The target is an aminoglycoside phosphotransferase domain-containing protein from Aspergillaceae.

Target sequence: MDYPHVILQFLKVADVCKHLAAWKGDIIGGVDRHQLLERYLVKGNSKMADALSPQQLLKDCTEMSMDVSTFVFYHCDLGPTNILVNTSTGSGHHRLELAGYVPIEWVRTKFRLSAGMDFNYGDEDSKKDWRRRVAQHLKRMGYRDVVDAWWKFQHS

Starting minibinder sequence: MMEKIYRILAKRGISGLLESALEIIAIFFVNGDSFSEDEIESILAKAFEIVEDFLSSGSSSPKEQQKLMSKIYKRVVKERNEKRRRKQ

Predicted structure:
């Protein structure tokens, strides 16, 4: 199929997320077992120097009731625009800290929280609706989320 | 870039864990470059070998998979950088 189709495109994004998550890890954090630059996994006002370290991420994800018995591969900047359109984000330099391992619930949860997961095409309602459709499809694929626990974590 | 990656995977008949490893590698390590489809496949060829050797070894623990991904990353980055220099 050569035509871009909005419906088919969110299915492709969900499939990429599933393919990434097929790879497992035993330590949360970056690819080289150091920090992971996932700002949504820390409290918004945190000034800790080690806020994104594996040790602190493990503590925080545990507080958010995520499954921390194993982790899945994940990219912090891999949003729908980067997956589908292959835009000029060549400035999206491959940094070890932008990719690594997270609890499986984060795969779906981020689509429900982050404007960075919006598909930057169309009006504002369409952009936000799109990532919500991705999250709904991930739910049908068996992914759960921890959105409520995440909000409690941010306000604790 | 994703269209090129999927054409490479389909052409080689790759599925399963090998497919996901190669998607990861392509997304991370060749994204944003102006490489041709053949150049991307050449960069990924080393990752094919490493993943296939790993799968044939019978080890699949999360710990071993995470160590493997770091090894693949380092190897693919070297191959990509070599291709960038030749392209200049």
């Amino acid at each position: 199929m050569d035509y871009p189709h909005v419906i088919l495109q969110f299915l492709k994004v969900a499939d990429v997320c599933k393919h990434l998550a097929a790879w497992k890890g035993d330590i949360i954090g970056g690819v080289d077992r150091h920090q992971l630059l996932e700002r949504y996994l820390v409290k918004g006002n945190s000034k800790m120097a080690d806020a994104l370290s594996p040790q602190q991420l493990l503590k925080d994800c545990t507080e958010m009731s995520m499954d921390v018995s194993t982790f899945v591969f994940y990219h912090c900047d891999l949003g729908p625009t980067n997956i589908l359109v292959n835009t000029s984000t060549g400035s999206g330099h491959h940094r070890l800290e932008l990719a690594g391992y997270v609890p499986i619930e984060w795969v779906r949860t981020k689509f429900r929280l982050s404007a960075g997961m919006d598909f930057n095409y169309g009006d504002e309602d369409s952009k936000k609706d799109w990532r919500r459709r991705v999250a709904q499809h991930l739910k049908r694929m068996g992914y759960r989320d921890v959105v409520d626990a995440w909000w409690k974590f941010q306000h604790s | 870039m994703m269209e090129k990656i999927y054409r490479i995977l389909a052409k080689r008949g790759i599925s399963g864990l090998l497919e996901s490893a190669l998607e990861i590698i392509a997304i991370f390590f060749v994204n944003g470059d102006s490489f041709s489809e053949d150049e991307i496949e050449s960069i990924l060829a080393k990752a094919f070998e490493i993943v296939e050797d790993f799968l044939s070894s019978g080890s699949s623990s999360p710990k071993e998979q995470q160590k493997l991904m770091s090894k693949i990353y380092k190897r693919v980055v070297k191959e990509r950088n070599e291709k960038r220099r030749r392209k200049q």

Nothing here was measured: every structure and every effect on binding is a model's prediction.

## Trial 1: Q66R

Gln66, in the binder's helix 4, lies against target Gly25, Ile27 and Tyr101 and hydrogen-bonds to the backbone of Asp26 and Ile27. Q66R is predicted to weaken binding greatly, so the starting sequence remains the working design. The variant cannot be placed reliably on the target. A glutamine amide can both donate and accept hydrogen bonds, and the longer, charged arginine probably cannot reproduce its fit to this loop.

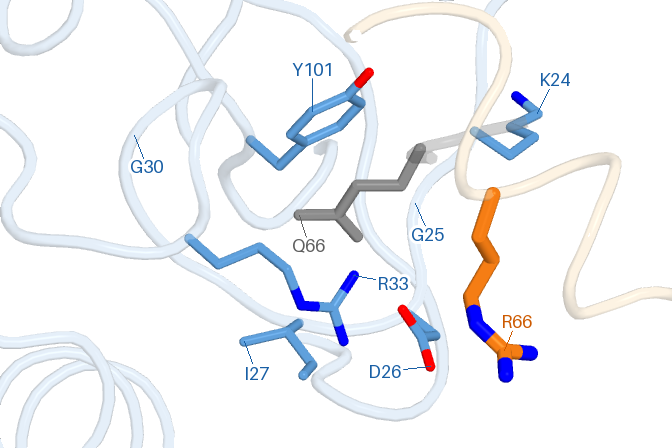
Q66R laid onto the earlier design's pose near target Gly25, Asp26, Ile27 and Tyr101, with the old side chain gray, the new one orange and target residues blue. These views use one predicted model apiece and draw its polar contacts as dashes; the discussion ignores those that don't recur across predictions.

## Trial 2: S20T+G32S

Binder Ser20, in helix 2, touches target His19 and hydrogen-bonds to Trp23, while Gly32 sits in a loop with no lasting target contact. The pair ranks far worse and leaves the binding mode uncertain. Threonine's extra methyl may crowd the hydrogen bond, or the loop may need glycine's flexibility.

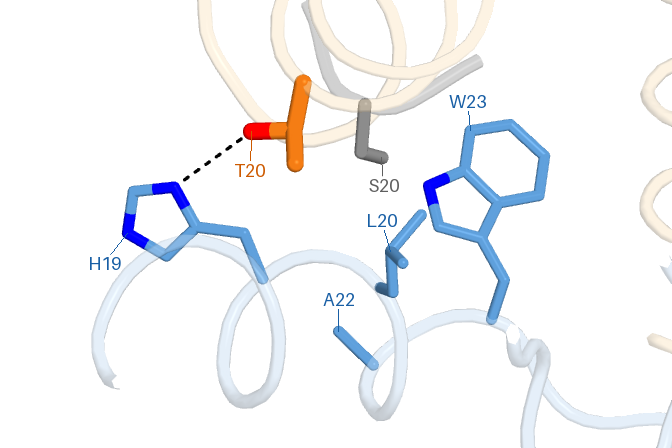
S20T beside target His19, Leu20, Ala22 and Trp23.

## Trial 3: F28H+Q65E

In binder helix 2, Phe28 rests on target His75. In helix 4, Gln65 touches target Trp23 and Lys24 and hydrogen-bonds to the Lys24 backbone. This variant is a much poorer predicted binder, with no dependable placement. Histidine makes a nonpolar contact more polar, and glutamate cannot donate a hydrogen bond as glutamine does. Either could be responsible.

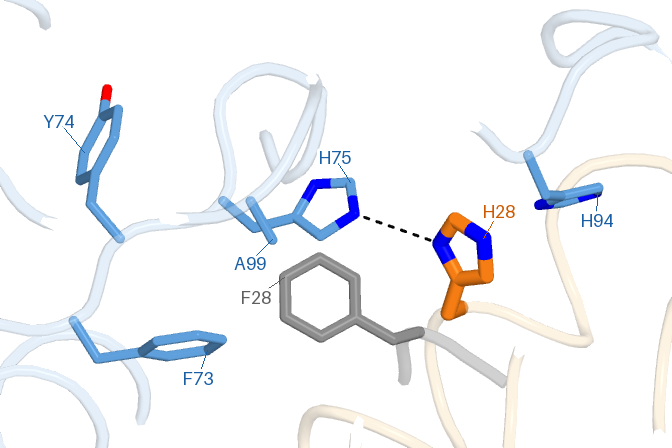
F28H near target Phe73, His75 and Ala99.

## Trial 4: P62D+S70N

Both positions are in binder helix 4, where Pro62 sits against target Lys24, Gly25 and Asp26, and Ser70 grazes Val31 and Asp32. Together the edits are computed to be unfavorable. There is no trustworthy complex to inspect, though an aspartate so near target Asp26 could be repelled.

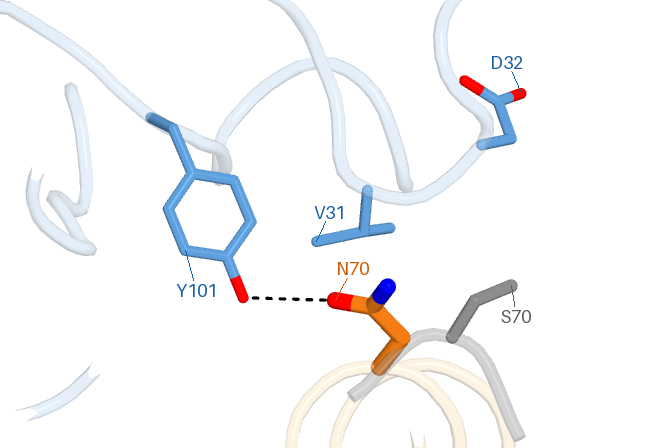
S70N near target Val31, Asp32 and Tyr101.

## Trial 5: K63R+S70V

Binder Lys63, also in helix 4, touches target Asp26, and Ser70 is at the fringe of the interface by Val31. The variant is expected to be a far weaker binder, and its position on the target is unresolved. Arginine keeps the positive charge, so the cost may lie in its shape or in valine, whose branching suits helices poorly.

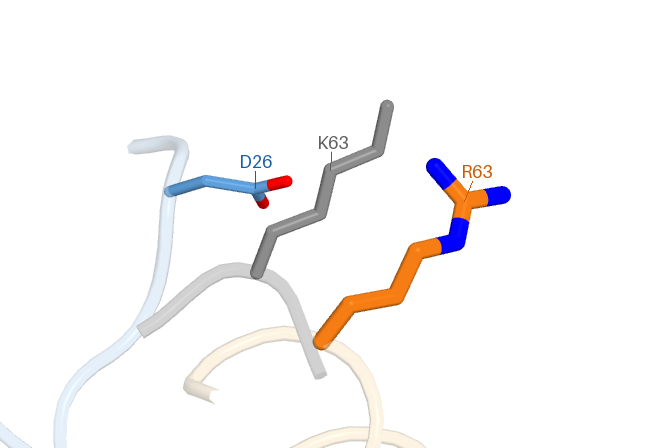
K63R beside target Asp26.

## Trial 6: P62N

Here binder Pro62, which meets the target loop from Lys24 to Asp26, is changed alone. The edit ranks far worse, and no convincing complex emerges. Since asparagine is neutral, repulsion cannot be the whole problem at this position. Proline's rigid ring probably both fits the loop and steadies the start of helix 4.

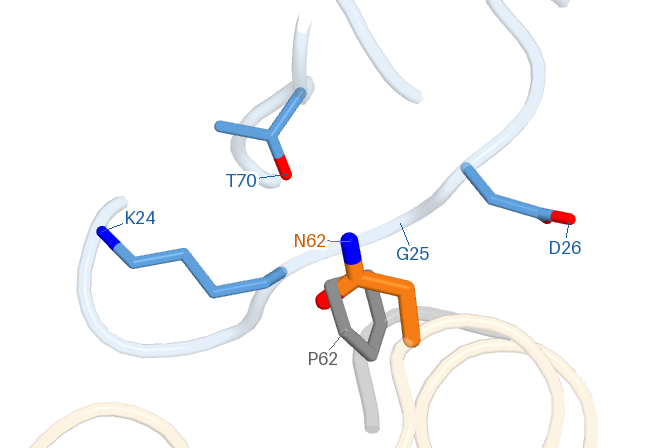
P62N laid onto the earlier design's pose, near target Lys24, Gly25 and Asp26.

## Trial 7: P62M+S70A

Methionine replaces binder Pro62 against the same target loop, and alanine replaces Ser70 near target Val31. The combination is predicted to weaken binding, again without a reliable pose. Acidic, polar and hydrophobic replacements for Pro62 have now all appeared in losing variants, which suggests that the ring's shape matters, although only asparagine was tested alone.

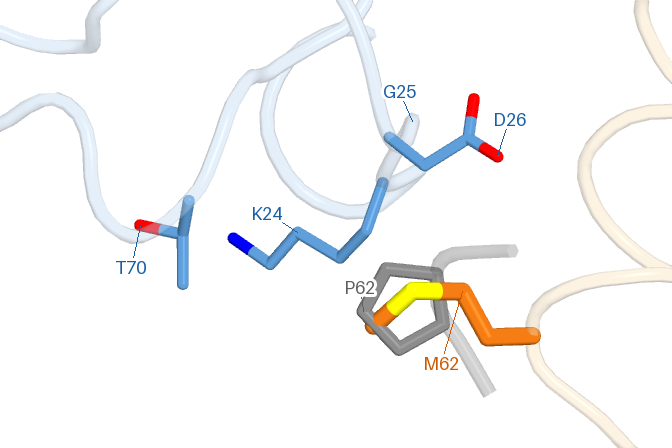
P62M near target Lys24, Gly25 and Asp26.

## Trial 8: F28Q+K63Y

These edits replace binder Phe28, which leans on target His75, and Lys63, which touches target Asp26. The result is a poorer predicted binder. In a shifted pose, Gln28 touches and hydrogen-bonds to His75, and Tyr63 still reaches Asp26. The new bond may not repay the loss of nonpolar surface at 28 or of positive charge at 63.

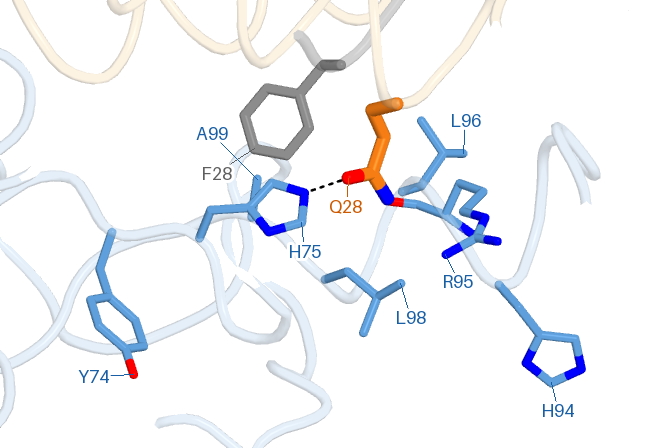
F28Q near target Tyr74, His75, Leu96 and Ala99.

## Trial 9: E23Q+F29V

Glu23, in binder helix 2, hydrogen-bonds to target His19, whereas Phe29 in the same helix has no regular partner on the target. The pair ranks far worse, with no well-defined complex. Glutamine may be a weaker partner for histidine than a carboxylate is, but valine could also disturb the binder's own packing.

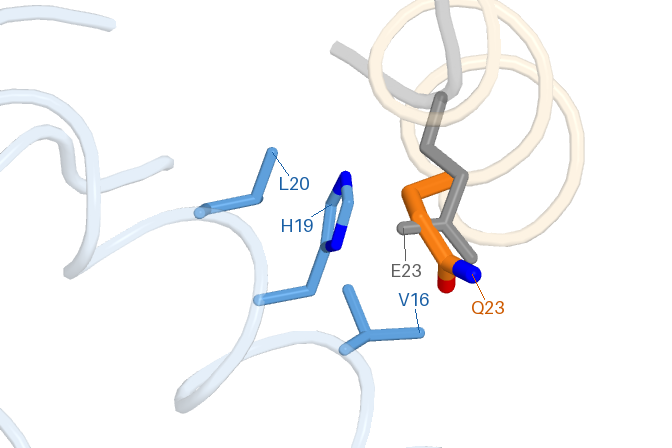
E23Q near target Val16, His19 and Leu20.

## Trial 10: L22A+N31S

Binder Leu22, in helix 2, makes no consistent target contact, and loop residue Asn31 only brushes target Asn86. These edits are predicted to strengthen binding, and both enter the working design.

Ala22 stays out of the interface and Ser31 grazes target Ser88, so direct contacts explain little. The pose does shift: binder Ile27 gains target Leu20 and His75, while Leu17 loses its contact with Ala22 and its backbone hydrogen bond to Trp23, and Ala21 leaves Trp23. The smaller side chains may let helix 2 settle differently, though neither edit can be credited alone.

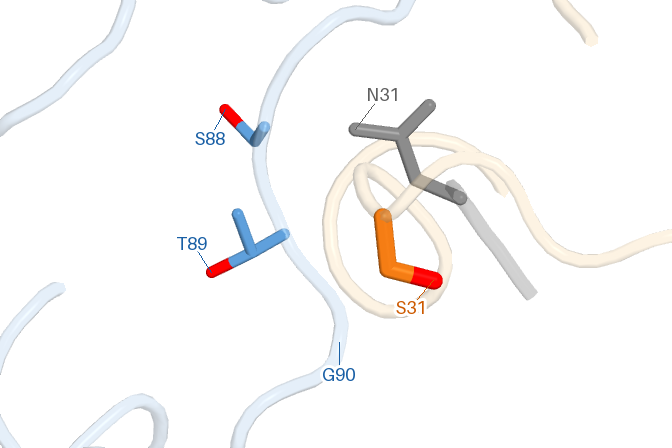
N31S near target Ser88, Thr89 and Gly90, with the old binder laid onto the new pose.

## Trial 11: L17P+Y73L

In the working design, Leu17 of helix 2 touches target Trp23, and Tyr73 of helix 4 touches target Leu96. The double edit ranks better and is carried forward.

Pro17 only skims Trp23, but Leu73 reaches target Val31, Phe73 and Leu96. Binder Phe28 gains target His94, Gln65 gains Trp23 and Met69 gains Val31, while the hydrogen bonds from Gln66 to the Ile27 backbone and from Ser70 to the Val31 backbone are lost. Leucine plausibly fits this hydrophobic patch better than tyrosine, though proline may also help by stiffening the start of helix 2.

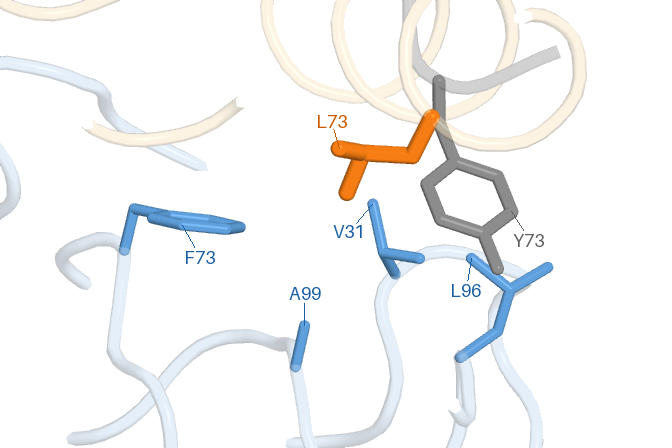
Y73L among target Val31, Phe73, Leu96 and Ala99.

## Trial 12: F29V+K67D

Neither binder Phe29 in helix 2 nor Lys67 in helix 4 has a persistent target contact. With both replaced, the design is expected to be a stronger binder, and it becomes the working design.

Asp67 forms a salt bridge with target Arg33, while Val29 remains outside the interface. Binder Gln66 recovers its bond to the Ile27 backbone, and Phe28 trades target His94 for Phe73. Against that, binder Lys63 now lies near the like-charged Arg33, Met2 loses target Ile83, and Lys74 loses Leu96. The salt bridge is the likeliest benefit, although it is not isolated. Val29 is tolerated here, which casts suspicion on E23Q in trial 9, albeit in a different background.

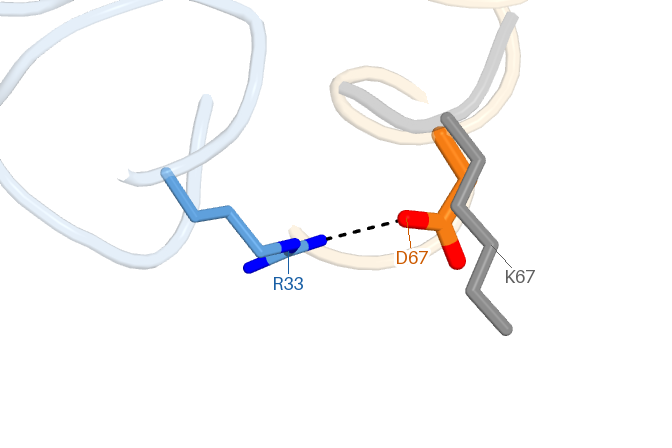
K67D beside target Arg33.

## Trial 13: E23P+I24T

In binder helix 2, Glu23 touches and hydrogen-bonds to target His19, and Ile24 nestles against target Leu20 and Phe73. The pair is computed to be strongly unfavorable.

Pro23 contacts Val16 and Leu20 but gives up the His19 bond, and Thr24 keeps only Phe73. Binder Ser70 gains a contact with target Val31, but Ser20 loses its bond to Trp23 and Ile27 loses His75. Proline probably distorts the helix, while threonine brings a hydroxyl to a hydrophobic site.

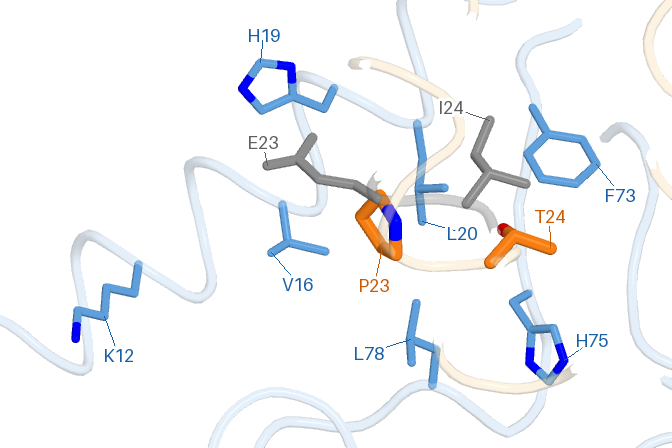
E23P and I24T near target Val16, His19, Leu20 and Phe73.

## Trial 14: F28Y+R84K

Binder Phe28 now lies against target Phe73, His75 and Ala99, and Arg84, far along helix 4, has no stable target contact. The variant ranks about the same and is not adopted.

Tyr28 keeps those neighbors, adds Leu98 and hydrogen-bonds to the backbone of target Tyr74, His75 and Leu98. Binder Gln66 also gains a bond to the target's Gly30 backbone, and Lys84 stays clear. The new bonds may merely offset the cost of taking these polar groups out of water.

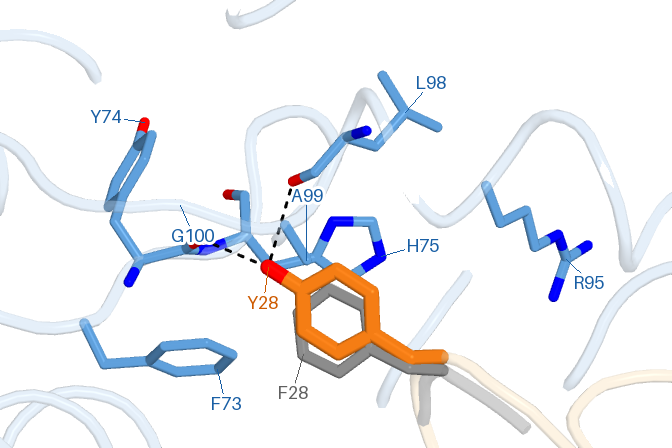
F28Y near target Phe73, Tyr74, His75, Leu98 and Ala99.

## Trial 15: F28L

Binder Phe28 is changed alone in its site by target Phe73, His75 and Ala99. Leucine gives a better predicted binder and joins the working design.

Leu28 has the same partners, and binder Ser70 regains its hydrogen bond to the target's Val31 backbone. A smaller, more adaptable hydrophobic group may let the binder seat more closely. That reading is consistent with tyrosine bringing no gain and with the poorer variants containing histidine or glutamine, though each of those carried a second edit.

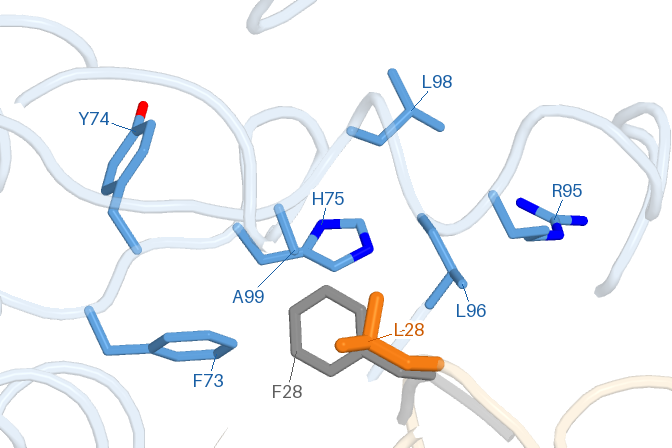
F28L near target Phe73, His75 and Ala99.

## Trial 16: S70A

The helix 4 residue Ser70 hydrogen-bonds to the backbone of target Val31. Alanine leaves predicted binding essentially unchanged, and serine is kept. Ala70 loses the bond and only grazes Val31, so either the bond is worth little or alanine's preference for helices makes up for it.

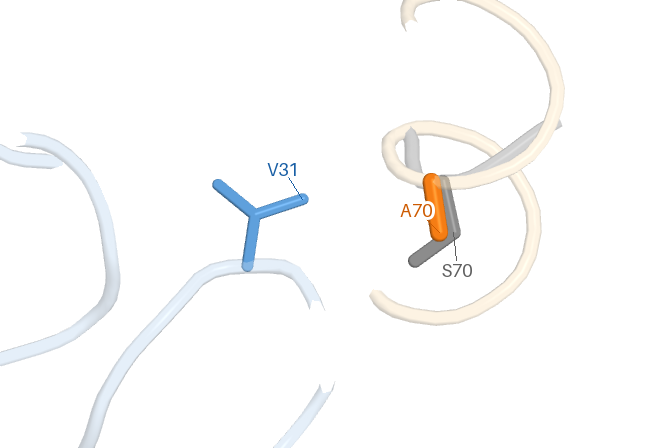
S70A beside target Val31.

## What the target wants

The best design is the one from trial 15, carrying L17P+L22A+F28L+F29V+N31S+K67D+Y73L. It ranks far better than the start, and its interface is predicted with confidence.

Final sequence: MMEKIYRILAKRGISGPLESAAEIIAILVVSGDSFSEDEIESILAKAFEIVEDFLSSGSSSPKEQQDLMSKILKRVVKERNEKRRRKQ

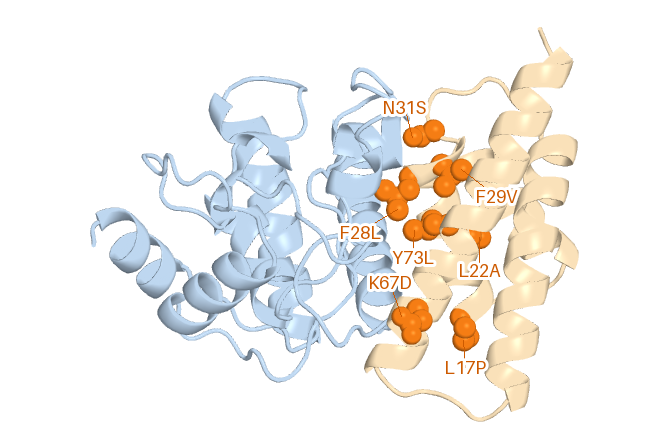
The final complex, with the target pale blue, the binder pale orange and the side chains that differ from the start shown as orange spheres.

The predictions favor a binder that uses helices 2 and 4 to cover the target's Leu20, Trp23, Val31, Phe73 and His75 with nonpolar side chains. Binder Ile24, Ile27, Leu28, Leu68, Met69 and Leu73 provide most of that cover, helped by Val51 from helix 3. Leucine is preferred to phenylalanine at 28, and it replaced tyrosine at 73 in a favorable pair.

Around this patch, the predictions favor keeping binder Ser20 and Glu23 for hydrogen bonds to target Trp23 and His19. The target loop from Lys24 to Ile27 appears to suit a rigid proline at binder position 62 and backbone-bonding glutamines at 65 and 66. An acid at 67 complements target Arg33, and position 70 accepts serine or alanine.

The clearest edits to avoid are P62N and Q66R, each strongly unfavorable alone in the predictions. Evidence from paired edits also argues against replacing Lys63, putting proline at 23, or putting threonine at 24 and histidine or glutamine at 28. Extra hydrogen bonds at 28 bring no predicted gain over a simple hydrophobic fit.